Interviewer: The target is a HIT family protein from an unclassified Spiroplasma.

Target sequence: MNNCIFCKIINREIPAYIIYEDDDVLAFLDIEPISKGHTLIIPKKHYQNLTETSDELIMKMGVINKKIALNILNKLKPQGLNYLINQEAIAGQVIFHYHQHIIPKYDAKNGLTINQNIINNDSYNLETIKKEICIK

Starting nanobody sequence: QVQLQESGGGLVQAGGSLRLSCAASGSIFSYYIMGWYRQAPGKEREFVAGINSEGITIYADSVKGRFTISRDNDTVYLQMNSLKPEDTAVYYCAASLSELRLLLGRPPYWGQGTQVTVSS

Backbone model:
Amino acid sequence: MNNCIFCKIINREIPAYIIYEDDDVLAFLDIEPISKGHTLIIPKKHYQNLTETSDELIMKMGVINKKIALNILNKLKPQGLNYLINQEAIAGQVIFHYHQHIIPKYDAKNGLTINQNIINNDSYNLETIKKEICIK
Amino acid sequence: QVQLQESGGGLVQAGGSLRLSCAASGSIFSYYIMGWYRQAPGKEREFVAGINSEGITIYADSVKGRFTISRDNDTVYLQMNSLKPEDTAVYYCAASLSELRLLLGRPPYWGQGTQVTVSS
Repeated sequence: MNNCIFCKIINREIPAYIIYEDDDVLAFLDIEPISKGHTLIIPKKHYQNLTETSDELIMKMGVINKKIALNILNKLKPQGLNYLINQEAIAGQVIFHYHQHIIPKYDAKNGLTINQNIINNDSYNLETIKKEICIK
Repeated sequence: QVQLQESGGGLVQAGGSLRLSCAASGSIFSYYIMGWYRQAPGKEREFVAGINSEGITIYADSVKGRFTISRDNDTVYLQMNSLKPEDTAVYYCAASLSELRLLLGRPPYWGQGTQVTVSS
């Protein structure tokens, strides 16, 4: 049995505040938002995360993300936007249907805040890391 | 309109085990992300474990390998093994449709809490 909440929203088994839809992509408001206009953008096909999602769909969702972001900026007039994609549980992914957040920022104190635990520079070598992950 | 009720807390010796339950009532559906938090005296409430509607789990580092979260349709459980005195806290059940709110410690629905005390 498929218990993915986003698949249920796509199939209209669970209601949502849909702000964009085409054959491949759905965008809707988070009903438990951390700021006004907090939006989720998802592919209609179930992929678990970014790296498993087809290139074609990634490109299409990028354009749609920009369209939605422009409309939010124009209509809701936040001072900025955060875009968030979490991949895997350790990085904060809890719903394993690929999704991107758009989270409007109206002031410095509210909305998404980032807490960091910065590693010691002595724990890694930048030249080594560059060589390991460089795309040729 | 989500109501959560924890049970199963109590006093246990270090190294022992305890199983917490959280019964959901009202408008909770099996699609909610469920979680456990805890708050020790004089400390901030902290995330312990979460489980999504598909049964996929996430744990705080301090409890990995010792605690297991699980769920059925209207109940979430926390099996706590190899308990330590530092696990002493009030344990809260929480529910959210938002992964961000759950992970940020701000889910919209909380239970009343159940006390777990681990003696040395």

Every structure and binding outcome here is computed rather than measured.

The binder's Ser98 hydrogen-bonds through its backbone to target Glu32. Is the S98N variant predicted to bind worse than the starting design?

Designer: No, it's predicted to bind better, and becomes the current lead. Asn98 keeps that bond and adds hydrogen bonds to target Asp30 and the Glu32 backbone, probably because its amide reaches further. Binder Ser30 also gains a backbone bond to target Asn3.

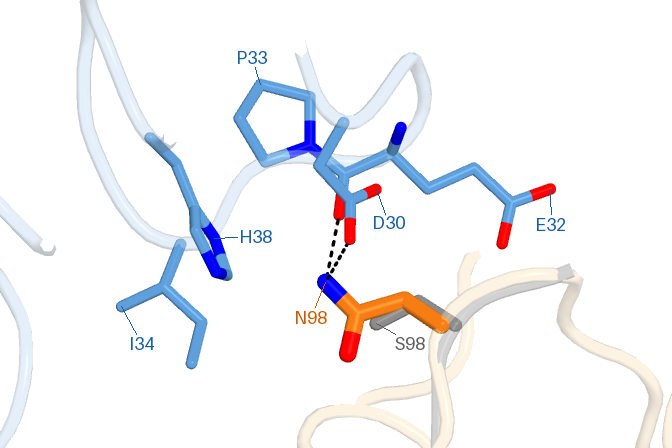
S98N, with the old side chain gray, the new one orange, and target residues including Asp30 and Glu32 blue. Throughout, dashed lines are the polar contacts of just the one model drawn; a bond that most other predictions lack is treated as absent in the text.

Interviewer: Ser96 also hydrogen-bonds to target Glu32. Could S96P give a tighter predicted hold?

Designer: No, a far looser one, with no reliable placement on the target. Proline removes the hydroxyl and constrains the backbone, and either could unsettle CDR3.

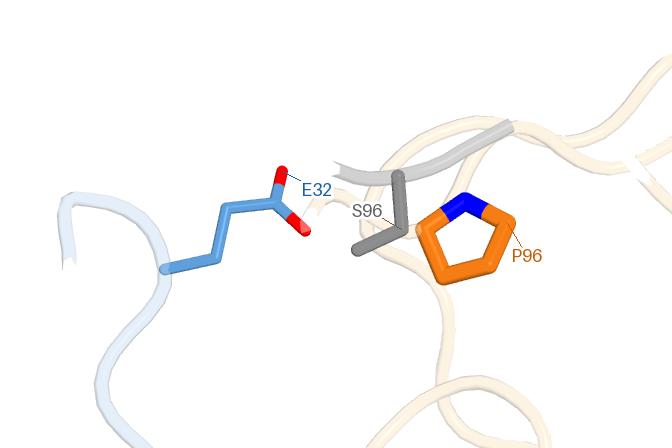
S96P beside target Glu32.

Interviewer: Ser53 bonds to target Asn3, and Glu54 touches Asn3 and Cys4. Binder Glu99 hydrogen-bonds to the target's His99, His101 and Val94–Ile95 backbone. Before I order S53K/E54Y/E99V, is it expected to hurt binding?

Designer: Yes, predicted binding suffers badly, and no dependable complex emerges. Valine cannot make the glutamate's side-chain hydrogen bonds, a plausible cause, but any of these mutations could contribute.

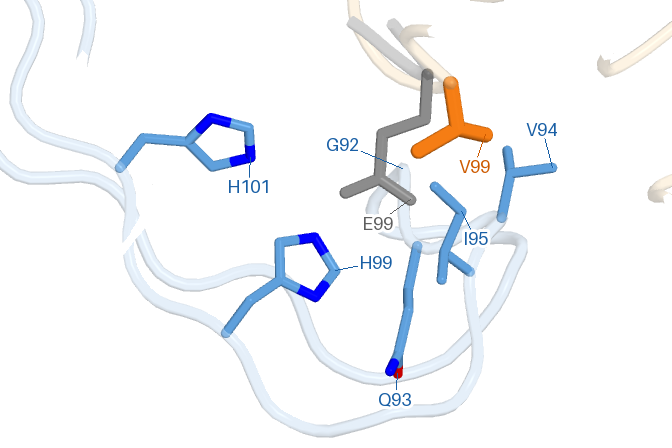
E99V, overlaid on the earlier pose, with target Val94, Ile95, His99 and His101.

Interviewer: Ile58 in CDR2 rests against target Ala89. Is predicted binding preserved with I58F?

Designer: Yes, essentially preserved, so the current lead stays. Phe58 also reaches target Val94 and Phe96, while binder Asn52 loses its packing against Val94. Those changes may cancel.

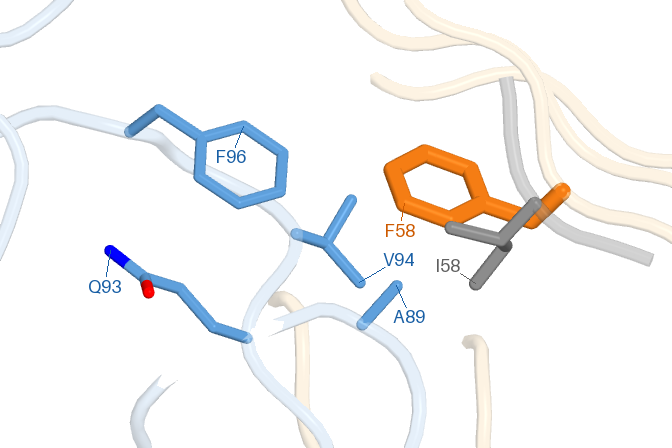
I58F with target Ala89, Val94 and Phe96.

Interviewer: Ser30 and Glu54 contact target Asn3, and binder Asn52 bonds to the target's Val94 backbone. Is S30H/N52H/E54T predicted to bind worse than the current lead?

Designer: Yes, far worse, and its modelled position is too uncertain to read contacts from. Histidine may fit poorly where Asn52 meets the target backbone, though this variant can't isolate that.

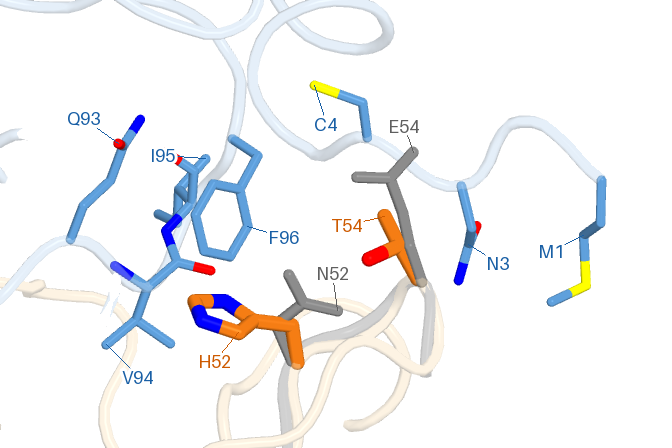
N52H/E54T, overlaid on the earlier pose, with target Asn3, Cys4 and Val94.

Interviewer: Ile33 touches target Val94 and Ile95, Ser53 bonds to target Asn3, and Leu97 lies against target Ile5, Ile31 and Glu32. Could I33A/S53K/L97F tighten the modelled hold?

Designer: No, the predicted hold is much looser, without a trustworthy bound structure. Shrinking one hydrophobic side chain and enlarging another may spoil the fit. S53K appears in another large loss too, but never alone.

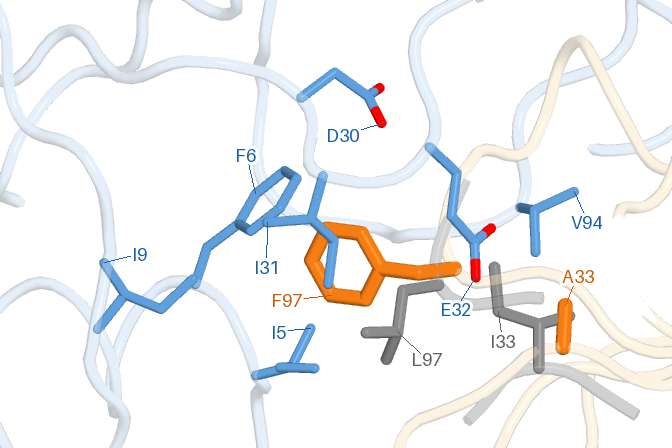
I33A/L97F with target Ile5, Ile31, Glu32 and Val94.

Interviewer: Ser30 has its backbone bond to target Asn3, Ile56 touches target Phe96, and Leu104 makes no consistent contact. Before S30R/I56Y/L104G goes on the order sheet, does it hurt predicted binding?

Designer: No, it's actually predicted to help greatly, and becomes the current lead. Tyr56 sits against Phe96, while Arg30 and Gly104 have no lasting target contact. Pairing aromatic rings could explain the gain, but no single mutation can take the credit.

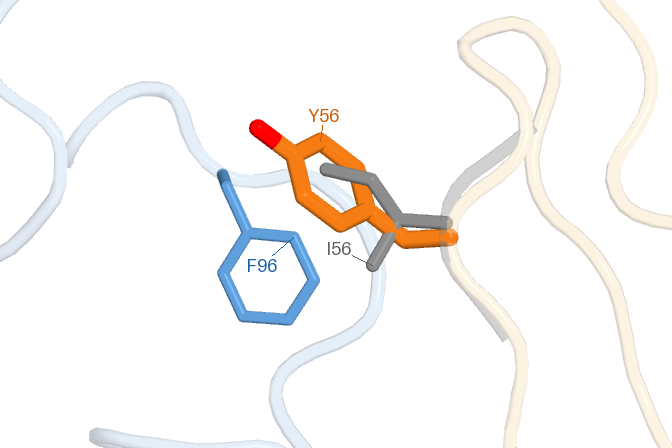
I56Y beside target Phe96.

Interviewer: Leu102 in CDR3 has no regular partner on the target. Is modelled binding preserved with L102F?

Designer: Yes, essentially unchanged, and the mutation isn't kept. Phe102 finds no partner either, which probably explains the indifference.

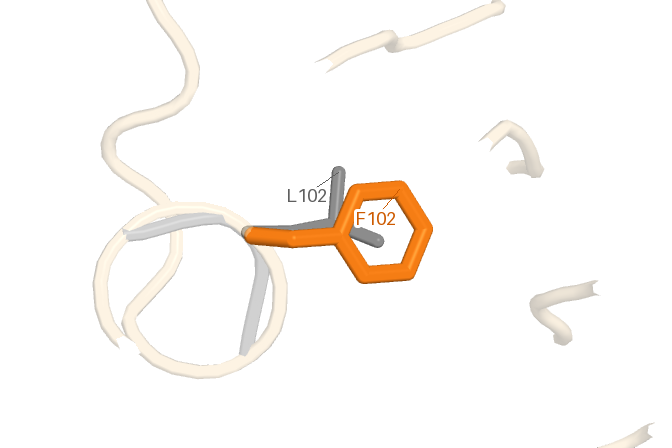
L102F, with no target residue close enough to draw.

Interviewer: Arg101 lies against target Glu32. Is R101S predicted to bind worse than the current lead?

Designer: Yes, far worse. Ser101 hydrogen-bonds to Glu32, and binder Ser53 gains packing against target Asn3. However, binder Asn98 loses its backbone bond to Glu32, and Glu99 its bond to target His101. Arginine's length and positive charge probably suit this acidic spot.

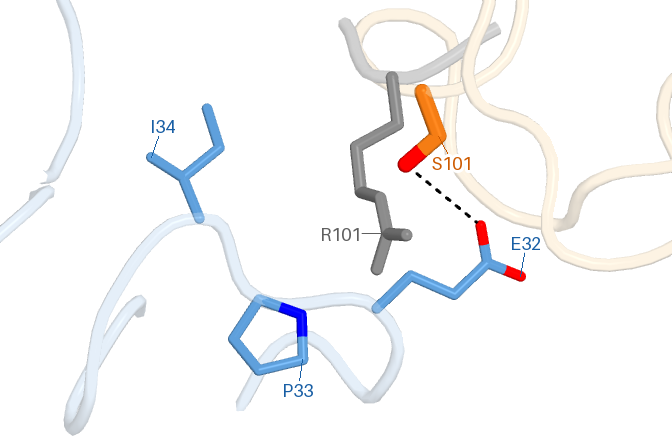
R101S with target Glu32, Pro33 and Ile34.

Interviewer: Arg106, also in CDR3, doesn't consistently touch the target. Could R106S give a tighter predicted hold?

Designer: No, the modelled hold stays similar, so Arg106 remains. Ser106 doesn't engage the target either, suggesting that this charge matters little.

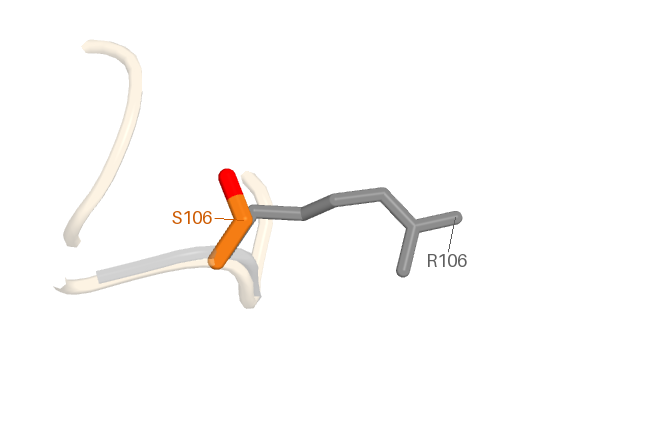
R106S, with no target residue near enough to show.

Interviewer: Tyr31 covers target Asn3, Ile5, Lys8 and Ile14. Binder Ile58 touches target Ala89 and Val94, and Leu97 meets target Ile5, Ile31 and Glu32. Before I order Y31L/I58Y/L97N, is it expected to hurt binding?

Designer: Yes, predicted binding suffers greatly. Leu31 keeps the same partners, and Tyr58 adds target Phe96 and a bond to the Val94 backbone. Asn97 holds on to Glu32 but loses both isoleucines. I suspect a polar amide suits that hydrophobic patch poorly, though its effect isn't isolated.

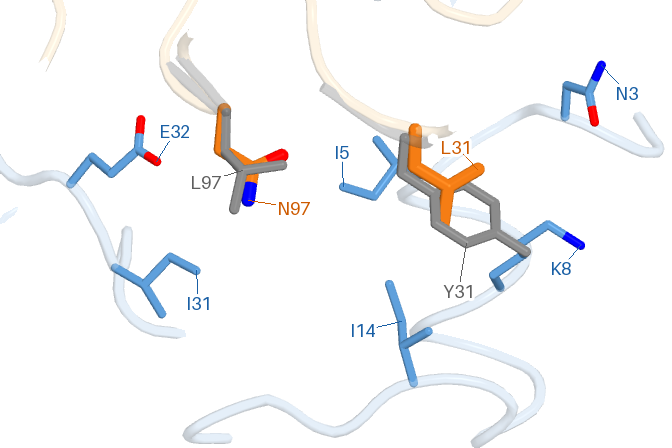
Y31L/L97N with target Ile5, Lys8, Ile14, Ile31 and Glu32.

Interviewer: Phe29 in CDR1 has no stable contact with the target. Is predicted binding preserved with F29V?

Designer: Preserved and improved in the prediction, making this the current lead. Val29 has no stable contact either, so the contacts don't explain the gain.

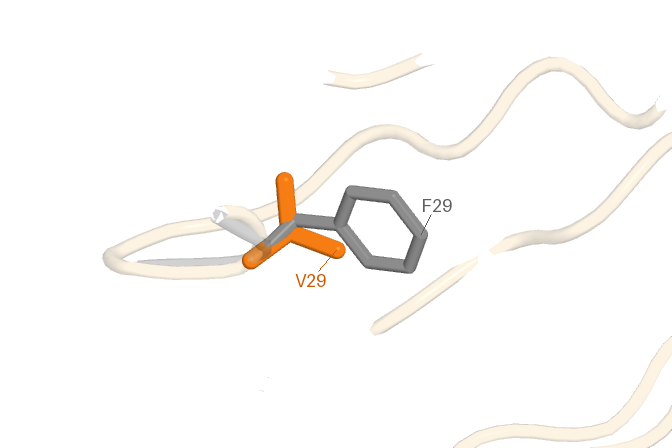
F29V, with no target residue within drawing range.

Interviewer: Tyr31 still meets target Asn3, Ile5, Lys8 and Ile14. Is Y31L alone predicted to bind worse than the current lead?

Designer: No, they're comparable, and Tyr31 stays. Leucine touches the same residues, so hydrophobic bulk seems sufficient. That points toward I58Y or L97N as the source of the earlier loss.

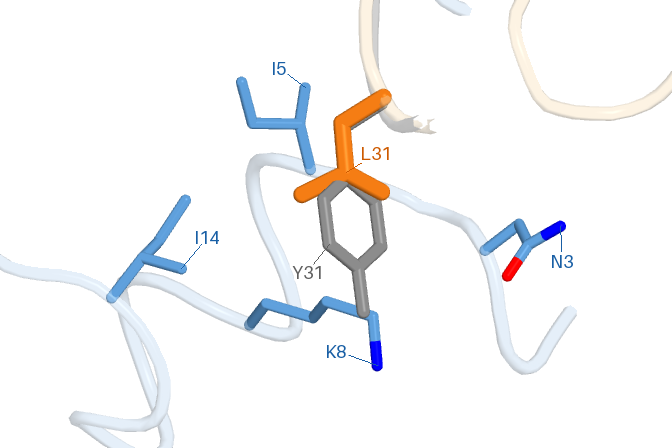
Y31L with target Asn3, Ile5, Lys8 and Ile14.

Interviewer: Glu54 in CDR2 sits against target Asn3 and Cys4. Could E54L tighten the predicted hold?

Designer: No, the modelled hold is looser. Leu54 keeps Asn3 but loses Cys4. It also replaces a carboxylate with a hydrophobic group, which may be unwelcome beside the polar asparagine.

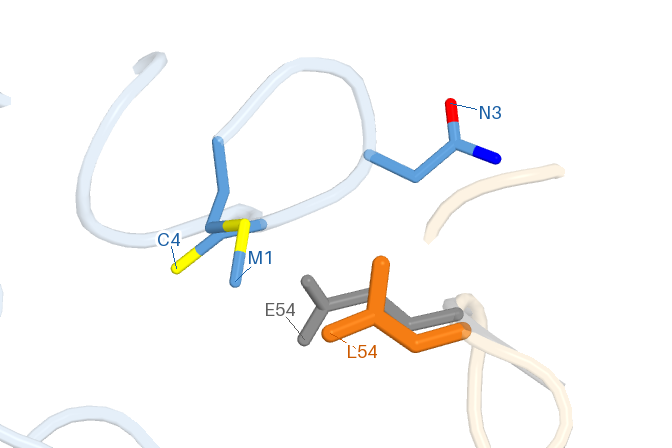
E54L with target Met1, Asn3 and Cys4.

Interviewer: E54D shortens that same side chain beside Asn3 and Cys4. Before I order it, does it hurt predicted binding?

Designer: No, it's predicted to be essentially neutral, and Glu54 stays. Asp54 also keeps Asn3 and loses Cys4, so leucine's penalty more likely reflects lost charge or polarity than that contact.

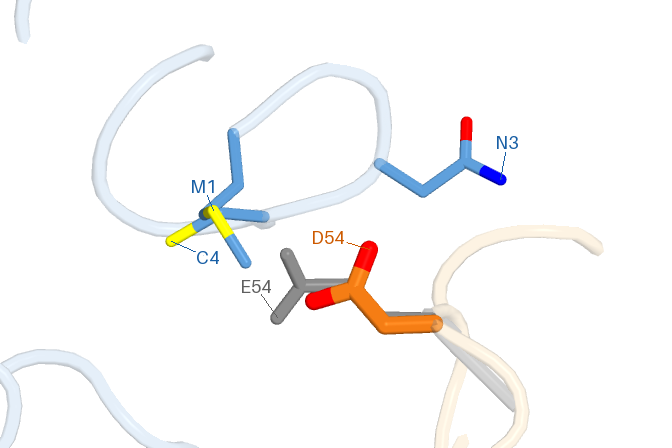
E54D with target Met1, Asn3 and Cys4.

Interviewer: Leu97 nestles against target Ile5, Ile31 and Glu32, with a backbone bond to Glu32. Is modelled binding preserved with L97Y?

Designer: No, predicted binding is sharply reduced. Tyr97 retains all those contacts, so they don't explain it. The site may accommodate a larger, hydroxyl-bearing ring poorly.

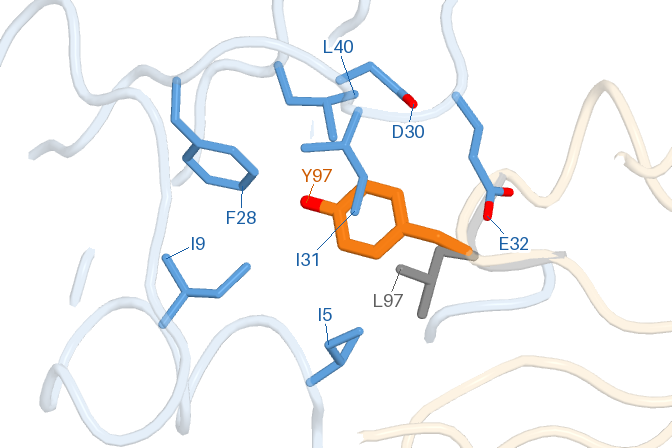
L97Y with target Ile5, Phe28, Ile31 and Glu32.

Interviewer: Which design comes out best overall?

Designer: The one carrying F29V/S30R/I56Y/S98N/L104G, predicted to bind far better than the start, with a confidently modelled interface.

Final sequence: QVQLQESGGGLVQAGGSLRLSCAASGSIVRYYIMGWYRQAPGKEREFVAGINSEGYTIYADSVKGRFTISRDNDTVYLQMNSLKPEDTAVYYCAASLNELRLLGGRPPYWGQGTQVTVSS

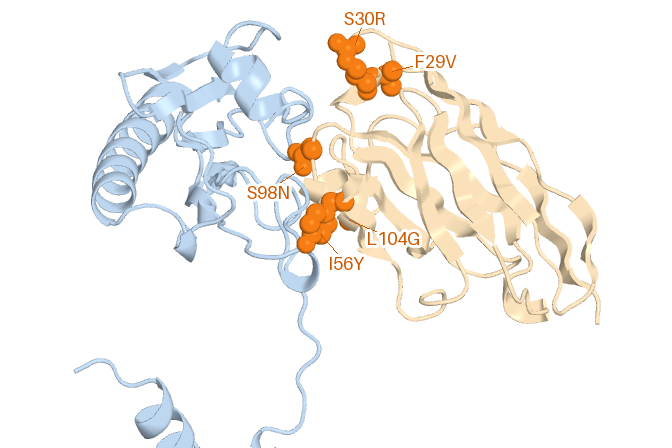
The final complex, with the target pale blue, the binder pale orange, and side chains that differ from the start as orange spheres.

Interviewer: What does this target want from a binder?

Designer: The predictions favor a CDR3 that surrounds target Glu32 with polar partners: serine at 96, arginine at 101, and asparagine at 98, which also reaches target Asp30. Binder Glu99 bonds to target His99 and the Val94–Ile95 backbone, although its contribution is never isolated.

For hydrophobic packing, they favor leucine at 97 against target Ile5 and Ile31, and accept tyrosine or leucine at binder position 31. Binder Ile33, Ile58, Leu100 and Leu103 add further nonpolar contact. Tyr56 against target Phe96 is favored together with Arg30 and Gly104, as is valine at 29 for unclear reasons. Position 54 does well with either acidic residue.

The predictions argue against proline at 96, tyrosine at 97, serine at 101 and leucine at 54. Extra contacts alone, as with I58F, don't ensure better predicted binding.